Mutations in an antibody Fv modelled against a gammaproteobacterial thioesterase

The target was a thioesterase from Gammaproteobacteria, and the sequence used may be one domain of the protein.

Target sequence: MDSLGHVNNARYFTFSETARLAYRDAHFSGVELPPNQDLILARTGCDFIQQLKYPDDLDLGCRVMKLGRSSIVFDVAMFRTNSDQLVAVSEAITVWFDYGAQATVPVPDALRDALTAFEPDLGQAS

The starting binder was an antibody Fv with a heavy and a light variable domain: VH: EVKLVESGPELKKPGETVKISCKASGFNIANSFINWVKQAPGKGLKWMGWIRKIASQTTYADDFKGRFAFSLETSASTAYLQINNLKNEDTATYFCARENLTDDSFDYWGQGTTLTVSS VL: DIVMTQAPATLSVTPGDRVSLSCRASQSIGDYLYWYQQKSHESPRLLLKYVSGRVSGIPSRFSGSGSGSDFTLTINSVEPEDVGMYYCQNSDLLKSTFGGGTKLEIK

Predicted structure:
Amino acid sequence: MDSLGHVNNARYFTFSETARLAYRDAHFSGVELPPNQDLILARTGCDFIQQLKYPDDLDLGCRVMKLGRSSIVFDVAMFRTNSDQLVAVSEAITVWFDYGAQATVPVPDALRDALTAFEPDLGQAS
Amino acid sequence: EVKLVESGPELKKPGETVKISCKASGFNIANSFINWVKQAPGKGLKWMGWIRKIASQTTYADDFKGRFAFSLETSASTAYLQINNLKNEDTATYFCARENLTDDSFDYWGQGTTLTVSS
Amino acid sequence: DIVMTQAPATLSVTPGDRVSLSCRASQSIGDYLYWYQQKSHESPRLLLKYVSGRVSGIPSRFSGSGSGSDFTLTINSVEPEDVGMYYCQNSDLLKSTFGGGTKLEIK
Repeated sequence: MDSLGHVNNARYFTFSETARLAYRDAHFSGVELPPNQDLILARTGCDFIQQLKYPDDLDLGCRVMKLGRSSIVFDVAMFRTNSDQLVAVSEAITVWFDYGAQATVPVPDALRDALTAFEPDLGQAS
Repeated sequence: EVKLVESGPELKKPGETVKISCKASGFNIANSFINWVKQAPGKGLKWMGWIRKIASQTTYADDFKGRFAFSLETSASTAYLQINNLKNEDTATYFCARENLTDDSFDYWGQGTTLTVSS
Repeated sequence: DIVMTQAPATLSVTPGDRVSLSCRASQSIGDYLYWYQQKSHESPRLLLKYVSGRVSGIPSRFSGSGSGSDFTLTINSVEPEDVGMYYCQNSDLLKSTFGGGTKLEIK
């Protein structure tokens, strides 16, 4: 939403969040998780590769690339719709958080197993 | 096999610049957090920070903000540490280390690059 | 900032001894603690993750214990090849701190 009709850079972080929420809906929903526990965003960043103008549409790809003790790191790639043209990439460092206890907690084993089974890149040499 | 191979020893004078390389094989450096660690002669390990290619993400420990710069050349599978305006206290061995993607450990280390800064 | 303090600075032992190396954090770090071995003229090597999780290929004589802010690396029966420096580390991706190290040597 800038004066030149280009997509405001803040909107790319909204796109990144949308992709992470879709990922969560798709891959966490079948996992029995402790009550009051969920992701919390610790840090995020974005590379803006190409400018977008309204009404450009994006295809979003999301993966978990690191699964630490408590951290879950998401990569989001943003492509112009019906194209291999990469327009942005973002990283979100999230942690597993107990909102009842207001504390970072380890990723539950059930979730770790589900994500490890789904994400082949998490199996790089350990 | 996962390997990190660093560039050879450096002898420099105060005020000069050095660029240390860390070449990775056996994994995709673009999907990694590459950490740098300083070890002054006779001293312990001091974490300097990390770099990752995606989203141009870097983290520098407080003592290493300013004269120190991390970079990546993913086409060459190489991470770099540049130190500008060298000082005598920069004399140390510098290690690169890969952060494990399924925990927070540094699972593979380069052999270290010895830098001597003397006038 | 978290400060990691290791003691003793130097530990002189006889092969076969059971030894303990101390690591104390300035505040609670849960189990976000790692142990590394660095032999003379070598790079560090990961020994234990999450306090007690021995890495593949590490001999069973190495074990770790502790929680919160006080941690111990134990070598049940020291062998001559165990000579070197031992470092503890607190790490959570966003920040990392090493202890000052303990030198293990043979009498």

Residues are numbered sequentially along each chain, not by an antibody numbering scheme, and binder residues are labelled heavy or light. All structures and outcomes here were computed, and none was tested by experiment.

The site spanned several strands of the target and an adjoining loop. Heavy CDR-H2 lay against target Arg43 to Asp47 and reached Asp75 and Glu91. Heavy CDR-H3 gathered around target Met65, Lys66 and Leu67. The light chain met target Arg69 and Ser70 in the loop and Ile93 on a strand.

Trial 1. In the heavy Asn100Tyr variant, the predicted interaction with the target was weakened relative to the starting design. Heavy Asn100, in CDR-H3, had made a backbone hydrogen bond to target Lys66. Tyrosine kept that bond, rested against target Ala125 and hydrogen-bonded to the backbone of Ser126, while neighbouring heavy Leu101 lost its packing on Lys66. The added contacts with the end of the target chain brought no net benefit, and the contacts alone did not clearly explain the decline. Asparagine was retained.

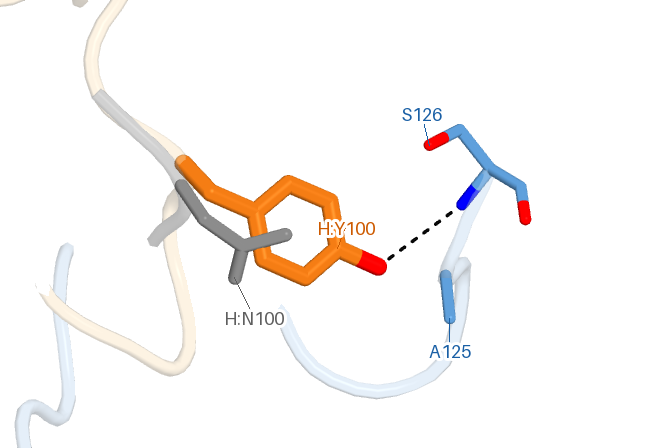
Heavy Asn100Tyr near target Ala125 and Ser126, with the old side chain in gray, the new one in orange and target residues in blue. Dashes in these pictures mark polar contacts in a single prediction; the text counts only contacts that most of the models share.

Trial 2. Heavy Ala55Thr on the target: probable impairment, and a large one. Heavy Ala55, in CDR-H2, had sat against target Gly45 and Cys46, with its backbone hydrogen-bonded to Asp47. The variant could not be placed reliably on the target, so its contacts were unknown. Threonine branches right next to the backbone, and it may have been too wide for a position so close to the strand. The mutation was dropped.

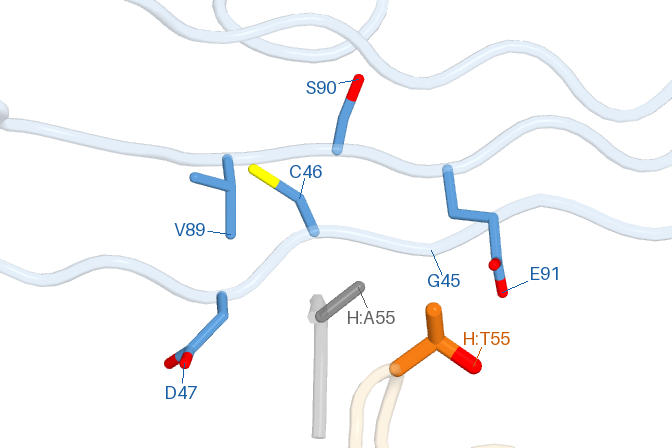
Heavy Ala55Thr with target Gly45 to Asp47 and Val89 to Glu91.

Trial 3. Binding was examined for the heavy Asp103Trp variant, and the computed result was approximate parity with the starting design. Both residues at this CDR-H3 position hydrogen-bonded to target Lys66 through their backbone, which probably explained why a small acid could be exchanged for a large aromatic ring. Heavy Leu101 again lost its packing on Lys66, suggesting that this loss alone had not caused the decline in trial 1. Aspartate stayed.

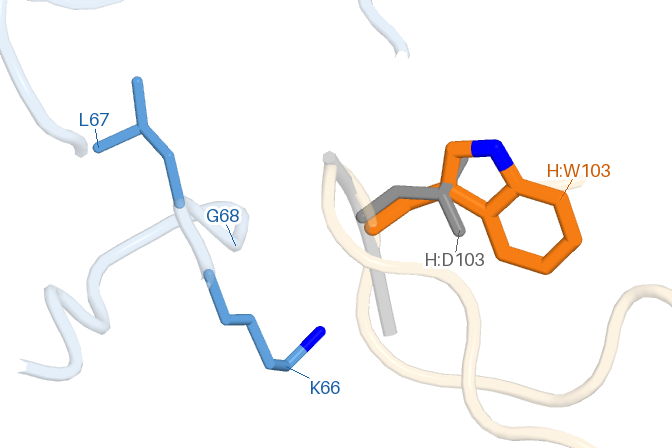
Heavy Asp103Trp beside target Lys66, Leu67 and Gly68.

Trial 4. The binder bearing light Leu93Tyr was predicted to engage the target less tightly than the starting design. Light Leu93, in CDR-L3, had nestled against target Lys66 and Ile93. Tyrosine kept Ile93 and reached target Ala42, Ser71 and Val95, but left Lys66. Heavy Asn100 and Asp103 lost their backbone hydrogen bonds to Lys66, and heavy Gln57 lost its bond to target Arg43. The larger ring appeared to find new surface at the expense of the heavy chain's fit, and it was not kept.

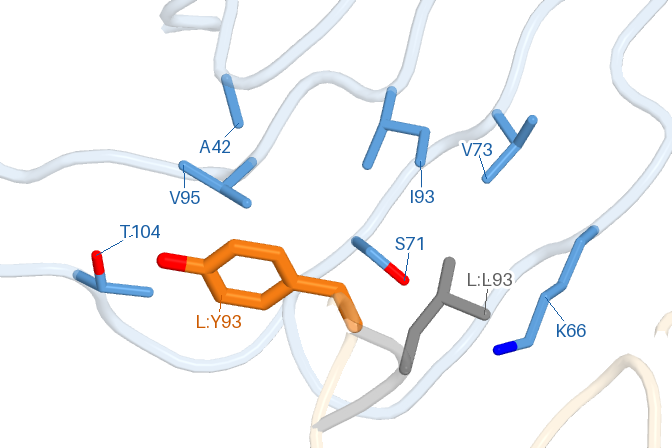
Light Leu93Tyr among target Ala42, Lys66, Ser71, Ile93 and Val95.

Trial 5. For heavy Ala55Phe, predicted binding deteriorated sharply relative to the starting design. As with threonine, no dependable arrangement of the complex emerged. A phenyl ring needs far more room than the methyl group that had fitted against target Gly45 and Cys46, so crowding was again a plausible cause, although there were no contacts to confirm it. Alanine remained.

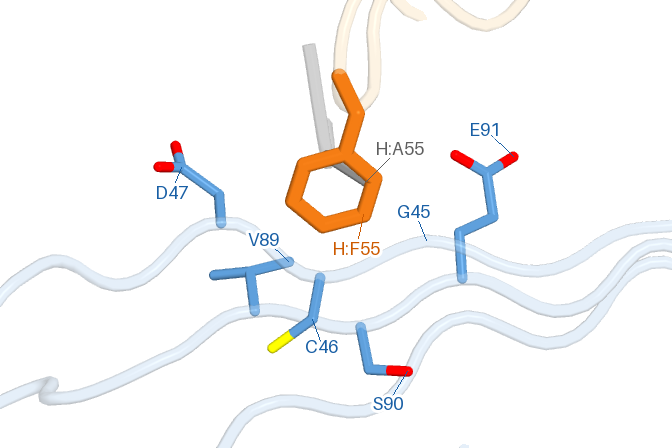
Heavy Ala55Phe with target Gly45, Cys46, Asp47 and Glu91.

Trial 6. Following heavy Asp104His, predicted binding to the target was greatly reduced. Heavy Asp104, in CDR-H3, had formed a salt bridge with target Lys66 and a hydrogen bond to the backbone of Arg69. The position of the histidine variant on the target was too uncertain to read contacts from. Histidine is bulkier and lacks the negative charge, so it probably could not replace a carboxylate that both paired with the lysine and held the adjacent loop. The mutation was discarded.

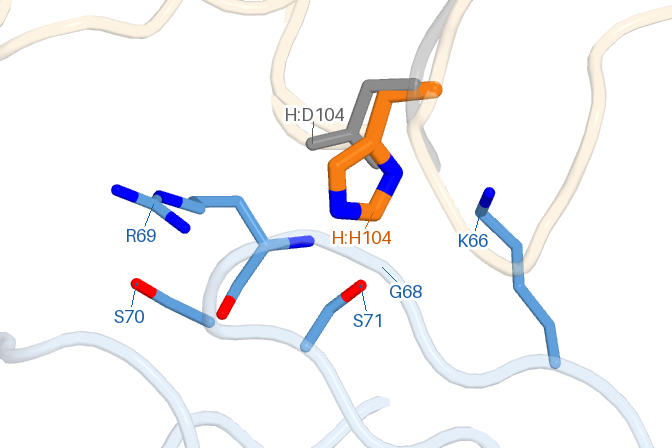
Heavy Asp104His, laid onto the earlier design's pose, near target Lys66 and Gly68 to Ser71.

Trial 7. In the light Tyr50Trp variant, the predicted interaction with the target was strengthened. Light Tyr50, in CDR-L2, had lain against target Arg69 and hydrogen-bonded to its backbone. Tryptophan gave up the hydrogen bond and kept the packing. A broad, electron-rich indole is a good partner for an arginine side chain, which may have more than repaid the lost bond. The mutation was carried forward, and this variant became the best design so far.

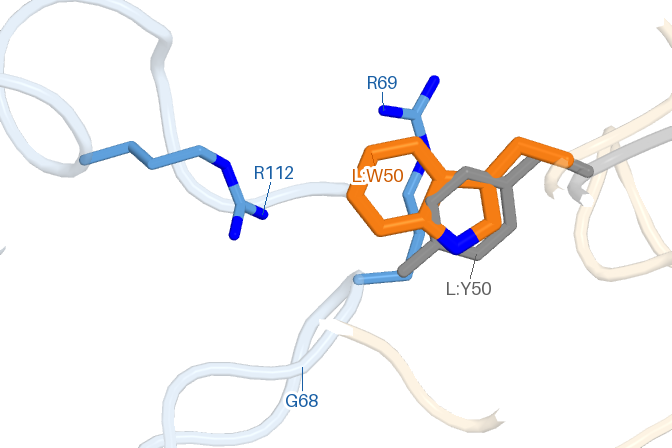
Light Tyr50Trp with target Gly68, Arg69 and Arg112.

Trial 8. Heavy Ala55Thr on the target, now in the design carrying light Trp50: probable impairment. This time the complex could be modelled. Threonine still touched target Gly45 and Cys46, but the backbone hydrogen bond to Asp47 was gone. Heavy Phe33 and Arg52 came off target Met65, which heavy Asn31 touched instead, and heavy Arg52 moved away from target Arg63. These changes suggested that even a modest increase in size displaced CDR-H2 and its neighbours. Alanine was kept.

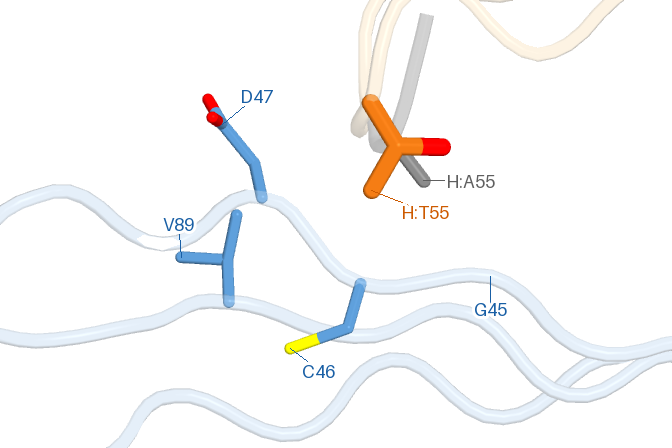
Heavy Ala55Thr with target Gly45, Cys46, Asp47 and Val89.

Trial 9. Binding was examined for the heavy Leu101Asn variant, and the computed result was a large gain over the best design so far. Heavy Leu101, in CDR-H3, had packed on target Lys66 and shared a backbone-to-backbone hydrogen bond with Leu67. Asparagine preserved both, lay against target Met65 and Gln124, and hydrogen-bonded to the Met65 backbone. It also bonded to Gln124 through both its side chain and its backbone.

Nearby, heavy Ser32 gained a hydrogen bond to target Gln124, heavy Arg98 packed on the same residue, and heavy Ile54 reached target Ser90. An amide is close to leucine in size but can donate and accept hydrogen bonds, which apparently let it link the Met65 strand with the target's C-terminal tail. Heavy Asn101 joined light Trp50 in the best design so far.

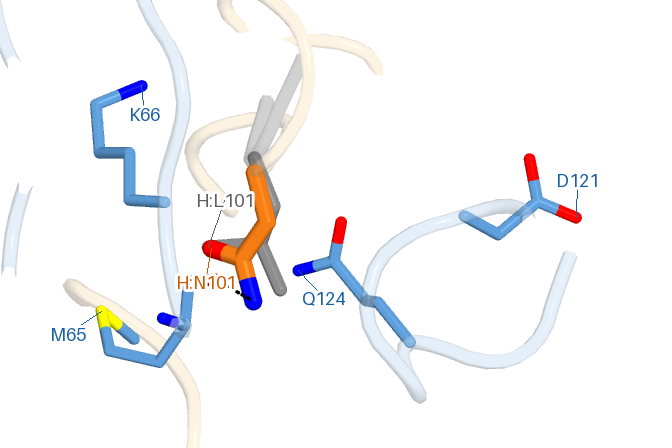
Heavy Leu101Asn with target Met65, Lys66, Asp121 and Gln124.

Trial 10. The binder bearing heavy Thr59Tyr was predicted to engage the target less tightly than the best design so far. Heavy Thr59, in CDR-H2, had hydrogen-bonded to target Arg43, whereas tyrosine only grazed it. Tyrosine also has a hydroxyl, but carries it much farther from the backbone, probably too far to take over the bond. Threonine was retained.

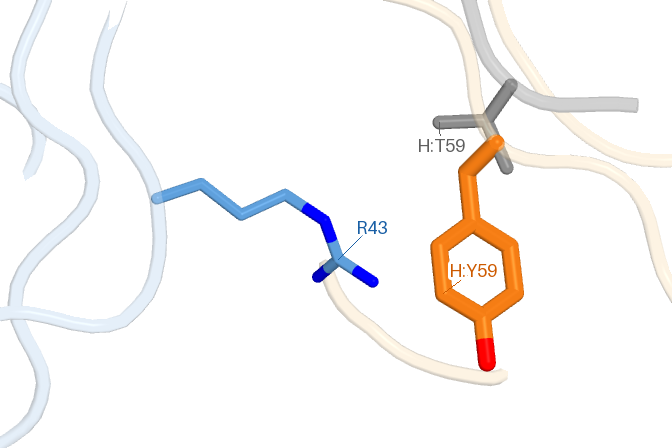
Heavy Thr59Tyr beside target Arg43.

Trial 11. For heavy Ile54Phe, predicted binding persisted essentially unchanged. Heavy Ile54, in CDR-H2, had rested on target Asp75, Ser90 and Glu91, and phenylalanine added Val89. Heavy Trp50 gained packing on target Arg43, and heavy Ser56 a hydrogen bond to Asp47. Heavy Ala55 shifted from target Gly45 to Ser90 and lost its backbone bond to Asp47. The loop seemed to absorb the ring by trading contacts of similar worth, and isoleucine stayed.

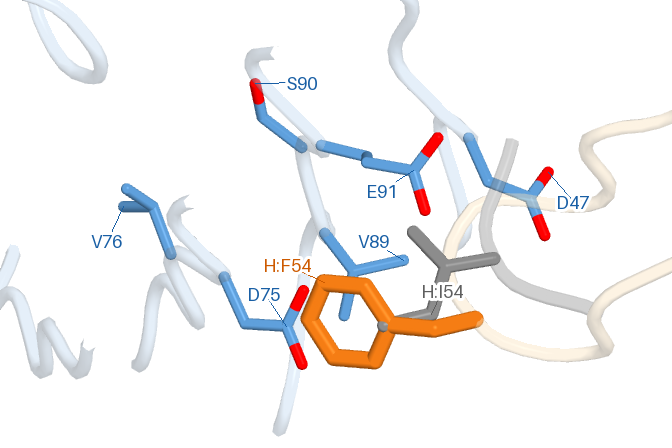
Heavy Ile54Phe with target Asp47, Asp75 and Val89 to Glu91.

Trial 12. Following light Leu93Lys, predicted binding to the target was greatly reduced. Lysine packed on target Lys66 and Ile93 as leucine had, but brought a positive charge next to another lysine and a hydrophobic side chain. Heavy Ser32 lost its bond to target Gln124, and heavy Phe33 and Arg52 came off Met65. New contacts from heavy Asn31 to Met65 and from heavy Ser56 to target Asp47 did not compensate. Together with trial 4, this suggested a preference for a compact, nonpolar residue, and leucine was kept.

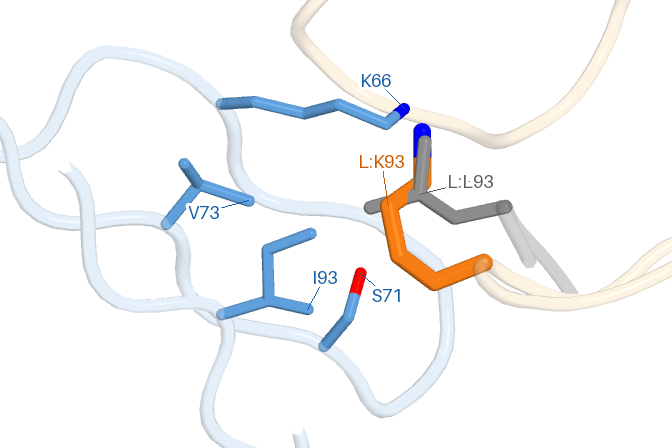
Light Leu93Lys with target Lys66, Ser71, Val73 and Ile93.

Trial 13. In the heavy Gly26Ala variant, the predicted interaction with the target was preserved. This CDR-H1 position only brushed target Ala125 with either residue. The added methyl group probably lay too far out on the rim to matter, and it was not adopted.

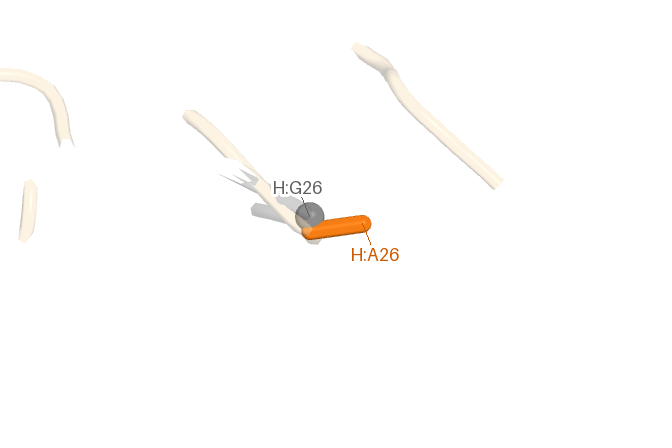
Heavy Gly26Ala, with no target residue close enough to be drawn.

Trial 14. Heavy Arg52Lys on the target: probably no real change in binding. Heavy Arg52, in CDR-H2, had packed on target Met65 and formed salt bridges with Asp75 and Glu91, while lying near the like charge of Arg63. Lysine kept Met65 and both paired with and packed on Glu91. It gave up Asp75 but no longer approached Arg63, and heavy Ile54 lost contact with target Ser90. The relief of repulsion may have offset the lost attraction. Arginine remained.

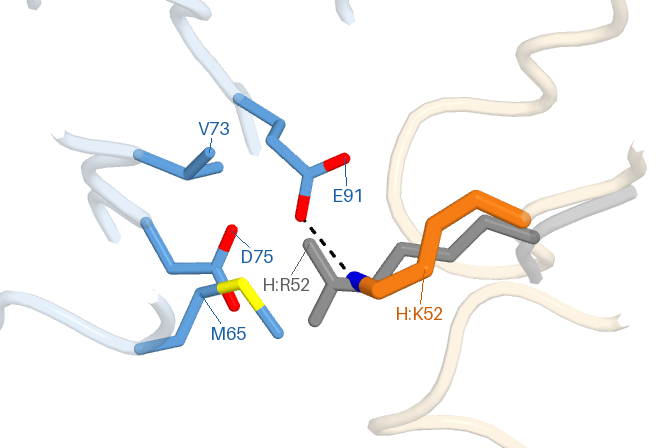
Heavy Arg52Lys with target Met65, Val73, Asp75 and Glu91.

Trial 15. Binding was examined for the heavy Thr58Val variant, and the computed result was parity with the best design so far. Heavy Thr58, in CDR-H2, had made a backbone hydrogen bond to target Arg43, and the similarly shaped valine made only glancing contact. That bond was apparently dispensable, perhaps because heavy Gln57 and Thr59 still held the arginine. The mutation was not carried forward.

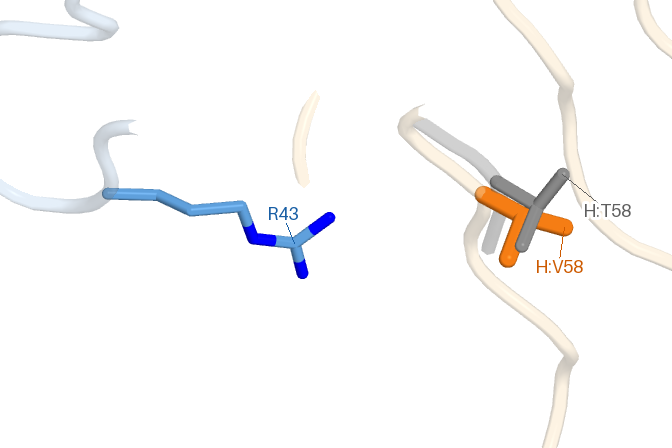
Heavy Thr58Val beside target Arg43.

Trial 16. The binder bearing heavy Arg98His was predicted to engage the target far less tightly than the best design so far. Heavy Arg98, at the base of CDR-H3, had lain along target Gln124 and hydrogen-bonded to the backbone of Ala125. Histidine made no lasting contact with the target. Heavy Ser32 and Glu99 also lost their hydrogen bonds to Gln124, and heavy Val2 came off target Ser126. The long arginine side chain seemed to secure the tail for its neighbours, and it was retained.

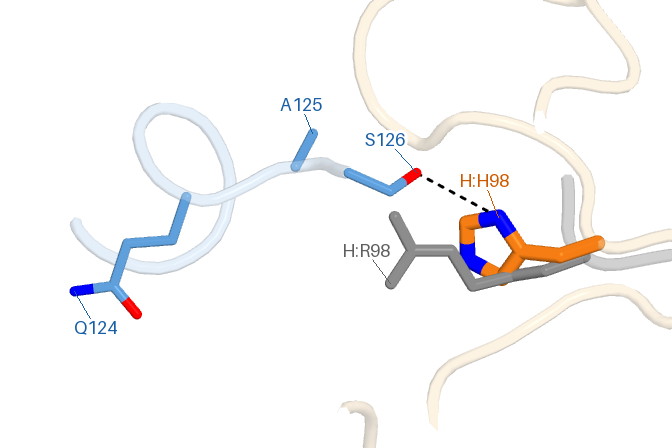
Heavy Arg98His with target Gln124, Ala125 and Ser126.

Trial 17. For heavy Ala55Leu, predicted binding deteriorated relative to the best design so far. Leucine packed on target Gly45, Cys46, Asp47 and Glu91 but lost the backbone hydrogen bond to Asp47. Heavy Gln57 gained contact with Glu91, while heavy Arg52 lost its salt bridge to it. Heavy Trp50 left target Ile93, and heavy Ile54 left Ser90. As with the earlier replacements here, extra bulk probably disturbed the seating of CDR-H2, and the mutation was dropped.

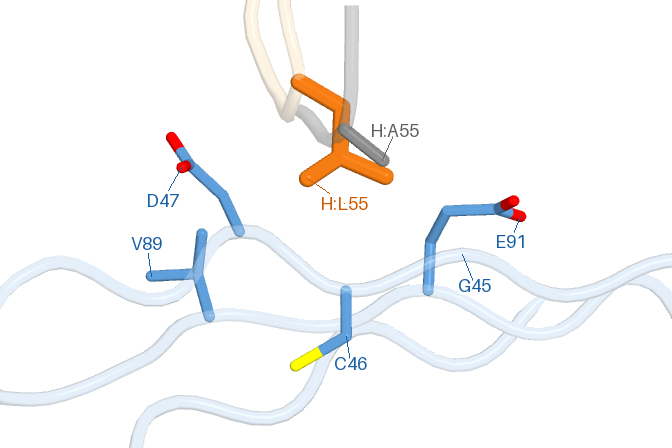
Heavy Ala55Leu with target Gly45 to Asp47, Val89 and Glu91.

The best design overall came from trial 9 and carried light Tyr50Trp + heavy Leu101Asn. It was predicted to bind far better than the starting design, and its interface was modelled with confidence. In that model, light Trp50 lay against target Arg112 as well as Arg69.

Final sequence: VH: EVKLVESGPELKKPGETVKISCKASGFNIANSFINWVKQAPGKGLKWMGWIRKIASQTTYADDFKGRFAFSLETSASTAYLQINNLKNEDTATYFCARENNTDDSFDYWGQGTTLTVSS VL: DIVMTQAPATLSVTPGDRVSLSCRASQSIGDYLYWYQQKSHESPRLLLKWVSGRVSGIPSRFSGSGSGSDFTLTINSVEPEDVGMYYCQNSDLLKSTFGGGTKLEIK

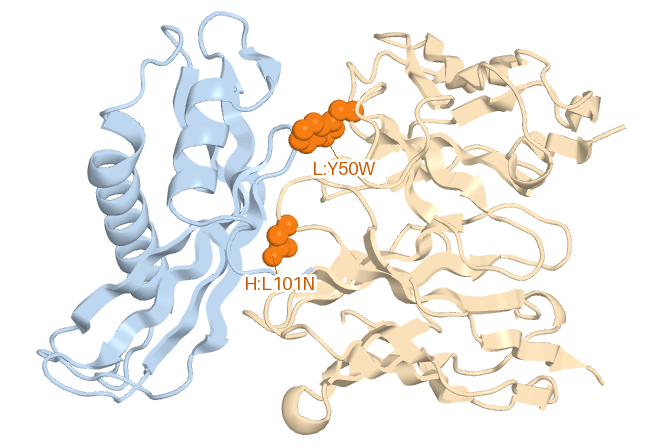
The whole final complex, with the target in pale blue, the binder in pale orange and the side chains of light Tyr50Trp + heavy Leu101Asn as orange spheres.

On this target, the predictions favored a polar CDR-H3 built around target Lys66 and the C-terminal tail. Heavy Asp104 and Glu99 supplied negative charge to the lysine, a small amide at heavy 101 linked target Met65 with Gln124, and arginine at heavy 98 held the tail. In the light chain, they favored a broad aromatic ring at position 50 against target Arg69, and a compact hydrophobic residue at position 93 against target Lys66 and Ile93. CDR-H2 did best with alanine at heavy 55 and a short hydrogen-bonding side chain at heavy 59 for target Arg43, while either arginine or lysine at heavy 52 served target Glu91.

Heavy 26, 54, 58 and 103 tolerated the replacements tried, without gain. The predictions argued against larger residues at heavy 55, histidine at heavy 98 or 104, tyrosine at heavy 59 or 100, and tyrosine or lysine at light 93. Added bulk that reached more of the target often disturbed existing contacts, whereas the largest predicted gain came from adding hydrogen bonds with little change in size.